The surface covered by this nanobody ran from a strand near the target's N-terminus, across neighbouring loops, to a helix with exposed hydrophobic side chains. The target was a bacterial anaerobic ribonucleoside-triphosphate reductase activating protein. All structures and effects described here are a structural model's predictions, plausible but not verified by experiment.

Target sequence: MRIGGFQALTLSDYPGHLAAIVFTQGCNFRCPFCHNGPLLPLDRPTAELVDEGLVVDALQSRAAFLDGVVITGGEPTLQEDLRAFIEQIRAMRLKVKLDTNGSRPDVLADLLAGHLLDCVAMDIKAPFARYPQLTGVDAPVEAIRDSIARLAAGGTPCEFRTTFVPPLLSKHDLDEIRSYLPDGARHTVQAFLADNALDASLRSATGMAPEPPEDTPHHLDWYSGE

Starting nanobody: DVQLVESGGGLVNPGGSLRLSCAASGRTFSRFSFGWFRQAPGKEREFVVAISKTGRTNDAVSLEGRFTISRDNAKNTVYLQINSLRPEDTAVYYCASFLGVFLGRPISEGSALYWGQGTLVTVSS

Structure prediction before any mutation:
Amino acid sequence: MRIGGFQALTLSDYPGHLAAIVFTQGCNFRCPFCHNGPLLPLDRPTAELVDEGLVVDALQSRAAFLDGVVITGGEPTLQEDLRAFIEQIRAMRLKVKLDTNGSRPDVLADLLAGHLLDCVAMDIKAPFARYPQLTGVDAPVEAIRDSIARLAAGGTPCEFRTTFVPPLLSKHDLDEIRSYLPDGARHTVQAFLADNALDASLRSATGMAPEPPEDTPHHLDWYSGE
Amino acid sequence: DVQLVESGGGLVNPGGSLRLSCAASGRTFSRFSFGWFRQAPGKEREFVVAISKTGRTNDAVSLEGRFTISRDNAKNTVYLQINSLRPEDTAVYYCASFLGVFLGRPISEGSALYWGQGTLVTVSS
């Protein structure tokens, strides 16, 4: 596992659970609103990364206090050994939540078939026609559709998440995104936090996101850091 | 796994300077990030400053750059230089170790894996 960061405790990233967070290094998207810019490079020198052995040791020593682990970052499904890492976490009797952009439905399907995930949060970045604009790349929309279908088939608790970025998305766009999801699917709209946005022009915005839709989780206190 | 022992606390006048040391024991010093936290009487422990294993630093914005962290991997020691001391800087200062590069998320007490016992800094008024 290429690990760019680790937080020993979070109270908000796995609702109803005390969790640690593993931030994987490398992403296949370049979203202009991304606030994890240091995690995007695939080629970050190993000397700058977190030692996986120390992460495993930290999780083992804290397993009695934790309910689970959130695996997020860049894009975790790019990690060739993701399954083996998840299996190590589960051997500690910790639940696993996976955050993903949904670009690797083959990896997602393998993990789901293995019953290795207790929760999945999948980002829906934009209406499909607008995906290049919101992802900063020629994103694999067919793969995104496939990942939605696999999660909608059920068996694992899941939510779909969209970051509402008013310069780039409208409320009309949110209605279109919801139309892609099965009836009864949980769709959470997250407020945009401008401070650390990858695109500098978005950092010069007012710094306040519009109010999210009524059922959006209220965890909007995002701190800028380095 | 890692034991941390702070030293260098004491009584100082306002406007003065102080250098705190954190001696780390264990085989893995160069593989950890380190930071300083403080706890004033009747307050919660708060983040002051941190340094990554590669020497990158992150400081609390409210401290106005008066706090400088450094590390010496040959001596397994972390330092905190405190300048322009104010009465509100009076606190127990704790050395802590943790894992990771600094991201857009706040560094909090929950980020730390190992703690020192603390050293008292008193700024006279």

Residues are numbered sequentially along each chain, without an antibody numbering scheme. Each step was made on the working design, the best found up to that point.

## Step 1: Arg31 and Gly110

The binder's arginine 31 was changed to lysine, and glycine 110 to serine. Arg31, in CDR1, had formed a salt bridge with target Asp51 and touched Leu54; Gly110, in CDR3, had shared a backbone hydrogen bond with target Leu9. Predicted binding was unchanged, and neither swap was kept. Lys31 preserved the charge and both contacts. Ser110 added hydrogen bonds to target Gln7 and Ala8, with no evident net benefit.

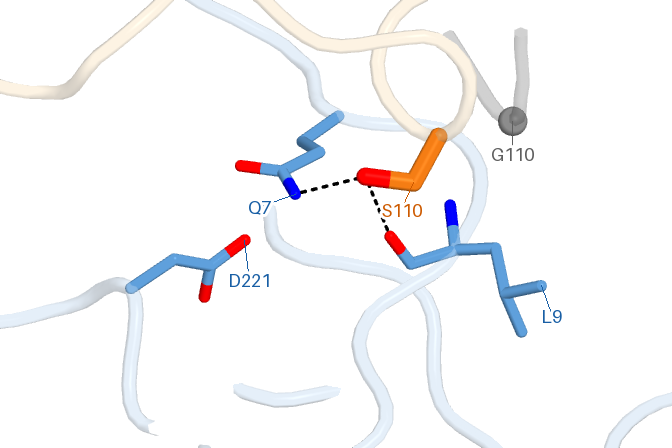
Glycine 110 to serine near target Gln7 and Leu9, with the old residue gray, the new one orange and the target's residues blue. Dashes in these pictures mark polar contacts in a single prediction; only those that persist from model to model count as bonds in the text.

## Step 2: Leu113

Leucine 113, a CDR3 residue resting on Ala58 of the target helix, was changed to phenylalanine. The variant was predicted to bind far worse and was dropped. It could not be placed reliably on the target, so crowding by the larger ring remained only a guess.

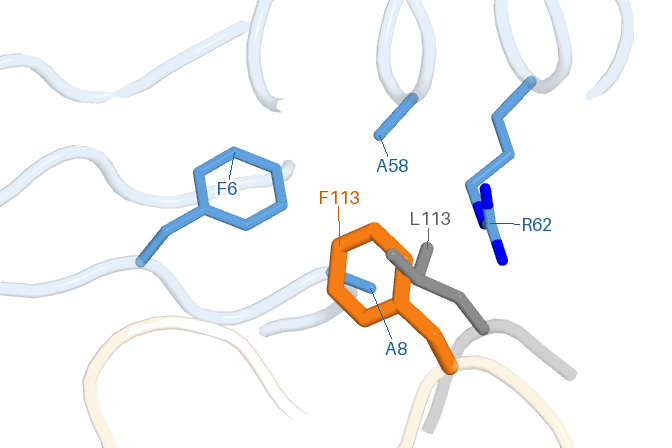
Leucine 113 to phenylalanine beside target Phe6, Ala8, Ala58 and Arg62.

## Step 3: Val101

In CDR3, valine 101, which had grazed target Gly4 and Gly5, was changed to arginine. The swap was expected to reduce affinity and was rejected. Arg101 lay near target Arg44 and the binder shifted, plausibly because the positive charges repelled each other.

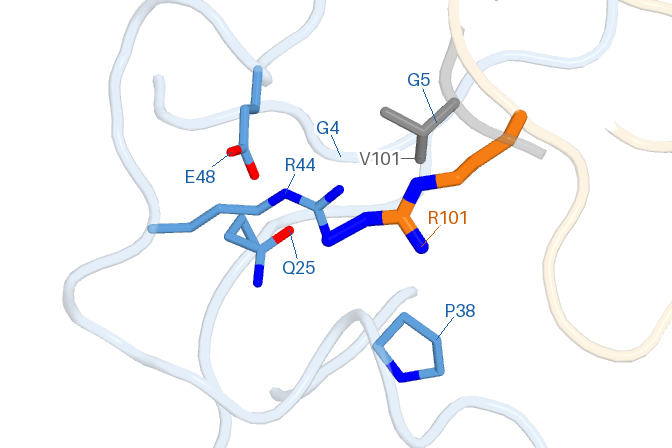
Valine 101 to arginine near target Gly4, Gly5 and Arg44.

## Step 4: Gly110 and Ser111

Glycine 110 to serine was paired with serine 111 to phenylalanine. Gly110 had bonded to the backbone of target Leu9, while Ser111 had only brushed Gln7 and Ala8. Predicted binding was greatly improved, and both swaps entered the working design.

Ser110 hydrogen-bonded to target Gln7 and paired its backbone with Ala8 and Leu9. Phe111 lay against Gln7, which also gained a hydrogen bond from binder Arg105. Since the pair containing Ser110 in step 1 had brought no gain, surface buried by the new ring was the likelier cause, though the swaps may have cooperated.

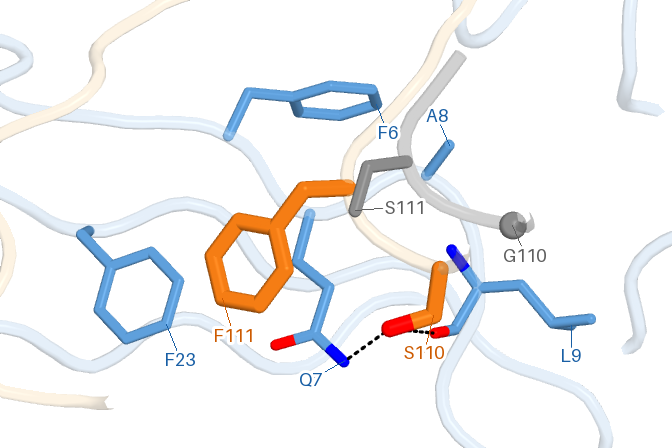
Glycine 110 to serine and serine 111 to phenylalanine, with target Phe6 through Leu9 and Phe23.

## Step 5: Phe32 and Arg56

Phenylalanine 32, which touched target Leu54 from CDR1, was changed to tryptophan, and arginine 56 to serine. Arg56, in CDR2, had formed a salt bridge with target Glu48 while lying near Arg44. The pair was predicted to be harmless but no help, and was not kept. Trp32 still touched Leu54, and Ser56 made no lasting contact. Losing an attraction and a repulsion together may have balanced out.

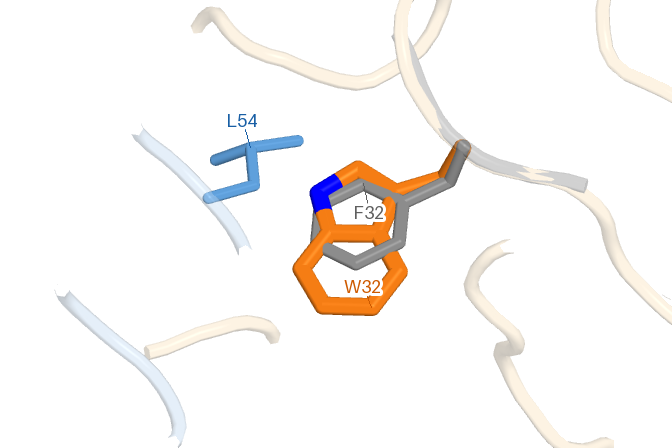
Phenylalanine 32 to tryptophan beside target Leu54.

## Step 6: Gly104 and Ser110

Glycine 104 was changed to serine, and serine 110 to glutamine. The backbone of Gly104, in CDR3, had hydrogen-bonded to target Asn196, and Ser110 to Gln7, Ala8 and Leu9. Predicted binding was reduced, so the working design stood. Gln110 retained those bonds, but Ser104 only skimmed target Pro38 and Asn196, and binder Arg56 lost its salt bridge. Either swap could have been responsible.

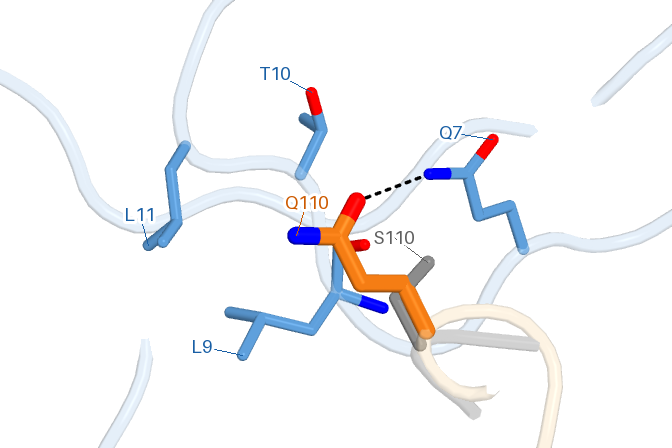
Serine 110 to glutamine near target Gln7, Leu9, Thr10 and Leu11.

## Step 7: Gly104

Glycine 104, with its backbone bond to target Asn196, was changed to aspartate. This variant was predicted to bind better and became the working design.

Asp104 settled against target Pro38. The backbone bond to target Phe6 passed from binder Leu99 to Gly100, binder Phe102 reached target Gly5, and binder Arg105 traded its bond to target Gln7 for one to the His35 backbone. Asp104 formed no salt bridge with the target, so the gain probably came from reseating CDR3.

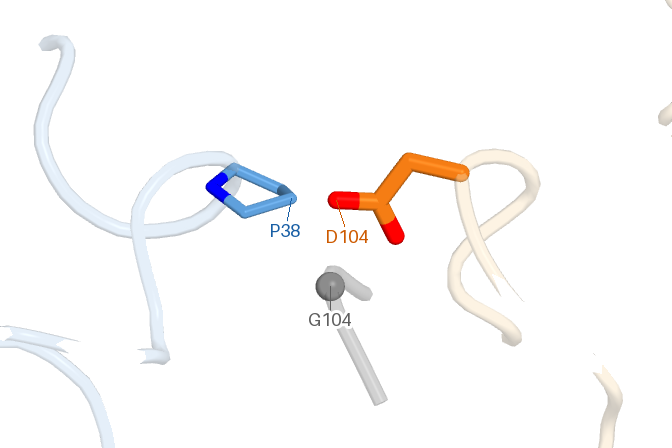
Glycine 104 to aspartate beside target Pro38, with the old binder laid onto the new pose.

## Step 8: Arg56 and Arg105

Arginine 56 was changed to leucine, and arginine 105 to tyrosine. Arg56 had paired with target Glu48 near Arg44; Arg105 had bonded to the target's His35 backbone and leaned on Asn196. Together the swaps were predicted to be very harmful and were discarded. Neither new residue held a steady contact. Losing Arg56 had been tolerated in step 5, which cast more suspicion on position 105.

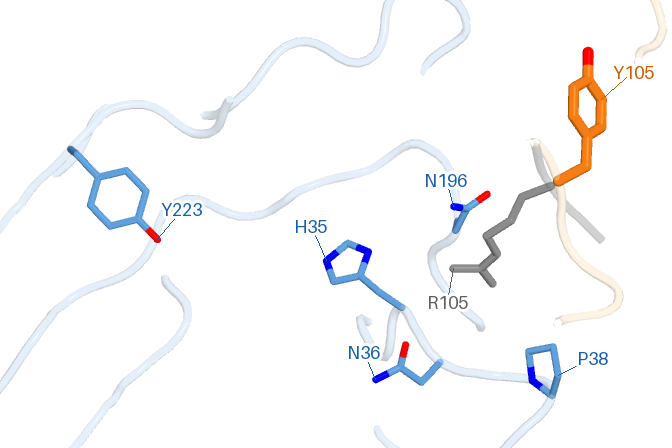
Arginine 105 to tyrosine near target His35, Asn36, Pro38 and Asn196.

## Step 9: Ser110 and Phe111

Serine 110, bonded to target Gln7, Ala8 and Leu9, was returned to glycine, and phenylalanine 111, by now nestled against target Phe6, Gln7 and Phe23, was changed to tryptophan. Expected affinity stayed about level, and the working design was retained. Gly110 kept the backbone bonds, while Trp111 covered the same patch and hydrogen-bonded to Gln7. The serine side chain therefore seemed dispensable, at least beside tryptophan.

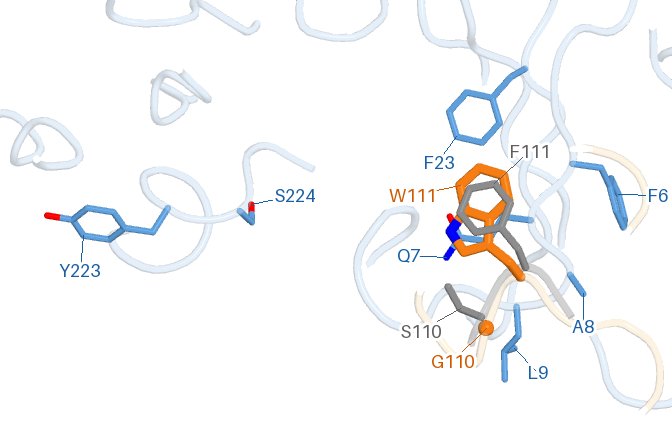
Serine 110 to glycine and phenylalanine 111 to tryptophan, with target Phe6, Gln7, Leu9 and Phe23.

## Step 10: Phe111

Phenylalanine 111, on target Phe6, Gln7 and Phe23, was next changed to tryptophan alone. The swap was predicted to be neutral and was not adopted. Trp111 added contact with target Gly5 and a hydrogen bond to Gln7, but binder Phe102 and Ser110 lost their respective packing on those residues. The larger ring apparently just redistributed contacts.

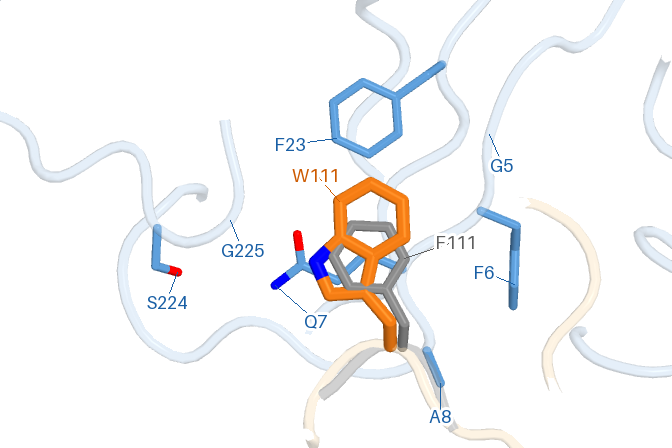
Phenylalanine 111 to tryptophan among target Gly5, Phe6, Gln7 and Phe23.

## Step 11: Ser110 and Phe111

Serine 110 was changed to leucine, and phenylalanine 111 to serine. Between them they had engaged target Phe6 through Leu9, along with Phe23. Predicted binding was sharply reduced, and the pair was rejected. Leu110 held only Leu9, and Ser111 scarcely reached the strand. Lost aromatic packing and lost hydrogen bonds may both have contributed.

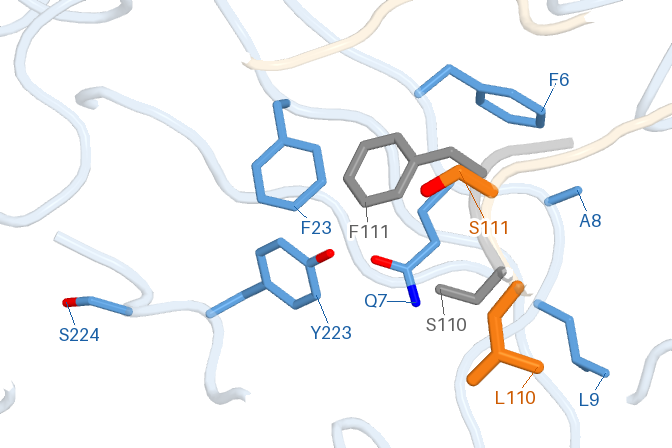
Serine 110 to leucine and phenylalanine 111 to serine, with target Phe6 through Leu9 and Phe23.

## Step 12: Arg105

Arginine 105, which spanned target His35 and Asn196, was changed to glycine. The result was predicted to bind worse and was set aside. Gly105 made no persistent contact, suggesting that arginine's reach and hydrogen-bonding tip suited these target loops.

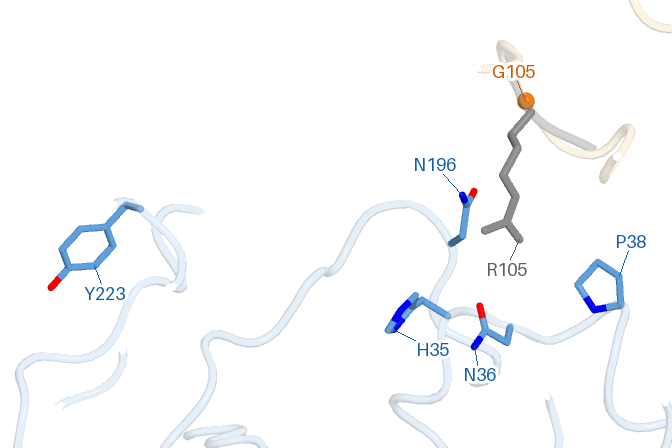
Arginine 105 to glycine near target His35, Asn36, Pro38 and Asn196.

## Step 13: Arg31 and Ser110

Arginine 31, on target Asp51 and Leu54, was changed to phenylalanine, and serine 110, bonded to target Gln7, Ala8 and Leu9, to valine. The combination was expected to reduce affinity greatly and was dropped. Phe31 touched Leu54 but could form no salt bridge. Val110 kept the backbone pairing without the Gln7 hydrogen bond, and binder Gly100 lost its bond to target Phe6. These polar losses probably mattered, but the cost could not be assigned to either swap.

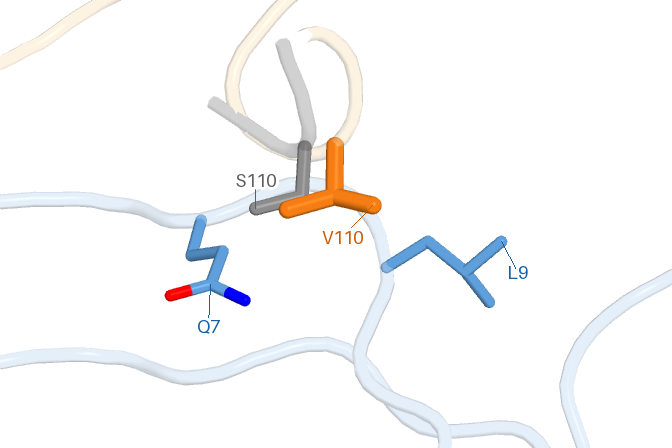
Serine 110 to valine beside target Gln7 and Leu9.

## Step 14: Leu99

Leucine 99, a CDR3 residue lodged among target Phe6, Leu54 and Val55, was changed to tryptophan. Predicted binding fell steeply, and leucine stayed. Trp99 additionally reached target Val50 and Ala58 and took over the Phe6 backbone bond from binder Gly100, while binder Phe32 lost touch with Leu54. Despite its wider contacts, the bulky ring likely disturbed its neighbours' fit.

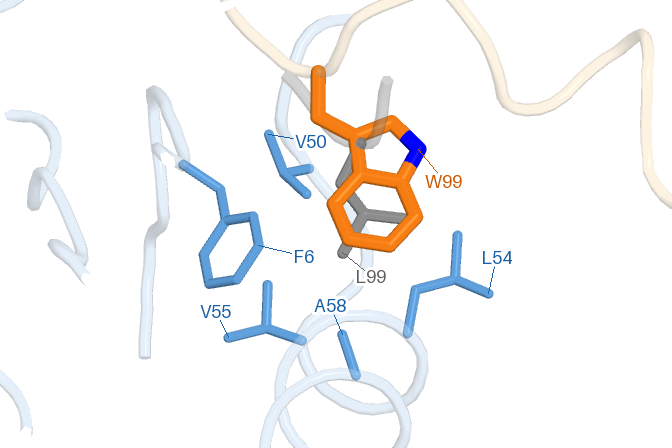
Leucine 99 to tryptophan among target Phe6, Val50, Leu54, Val55 and Ala58.

## Step 15: Phe102 and Phe111

Phenylalanine 102 was changed to glycine, and phenylalanine 111 to tyrosine. Phe102 had covered target Gly5, Phe23 and Leu39, and Phe111 had covered Phe6, Gln7 and Phe23. The variant was predicted to bind much worse and was discarded. Gly102 held no stable contact, and the binder shifted. Tyr111 kept its packing and bonded to Gln7, much as the tolerated tryptophan had, so the missing ring at 102 was the likelier cause.

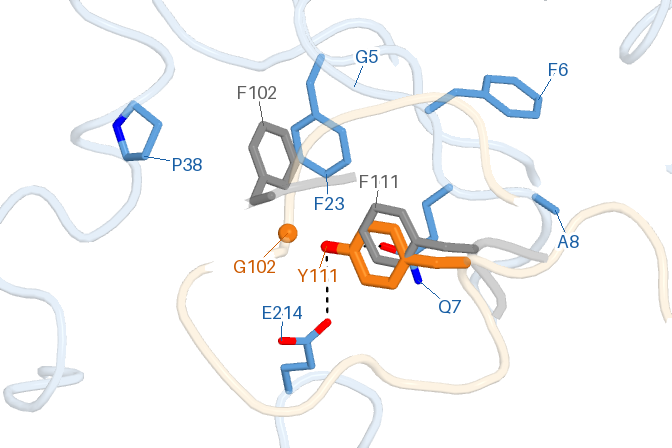
Phenylalanine 102 to glycine and phenylalanine 111 to tyrosine, with target Gly5, Phe6, Gln7 and Phe23.

## Step 16: Lys53

In CDR2, lysine 53 was changed to glycine. It had lain along target Glu48 and hydrogen-bonded to the Leu49 backbone. The swap was predicted to be harmful and was not kept. Gly53 lost both contacts, and binder Phe32 and Arg56 lost their hold on target Leu54 and Glu48, so the lysine may have steadied this whole edge.

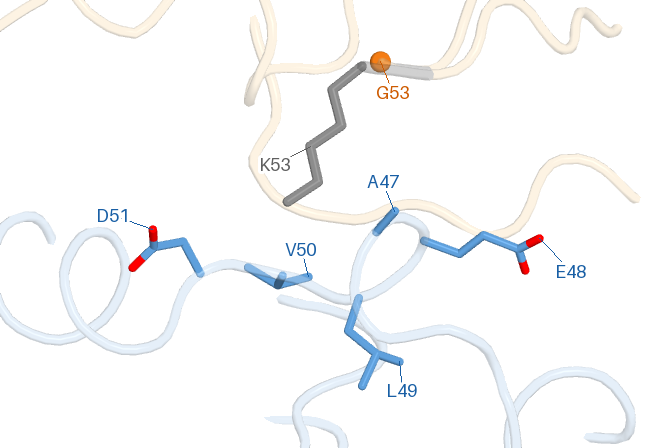
Lysine 53 to glycine beside target Ala47 through Asp51.

## What the predictions favored

The best design came from step 7 and was predicted to bind far better than the start. It carried glycine 104 to aspartate, glycine 110 to serine and serine 111 to phenylalanine.

Final nanobody: DVQLVESGGGLVNPGGSLRLSCAASGRTFSRFSFGWFRQAPGKEREFVVAISKTGRTNDAVSLEGRFTISRDNAKNTVYLQINSLRPEDTAVYYCASFLGVFLDRPISESFALYWGQGTLVTVSS

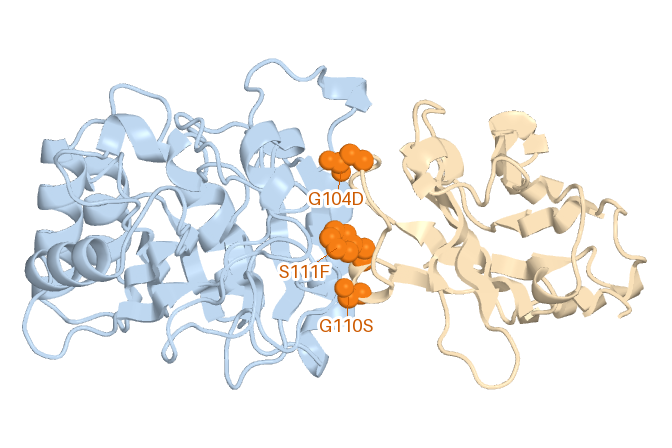
The whole final complex, with the target pale blue, the binder pale orange and the side chains that differ from the start as orange spheres.

The predictions favored a binder whose CDR3 laid aromatic rings, at 102 and 111, over the target's N-terminal strand and Phe23. Phenylalanine and tryptophan served about equally at 111. Beside it, a small residue at 110 suited backbone pairing with target Ala8 and Leu9. Aspartate was preferred to glycine at 104, against target Pro38, and the long, basic Arg105 and Lys53 supplied hydrogen bonds to the target's backbone. A positive charge at 31, facing target Asp51, seemed worth keeping, while position 56 appeared more forgiving.

The predictions argued against replacing binder Leu99 or Leu113 with a large aromatic, placing a positive charge at 101 near target Arg44, and stripping the side chain from 53, 105 or, probably, 102. Residues larger than serine at 110 also looked best avoided, although each was tried only alongside another swap.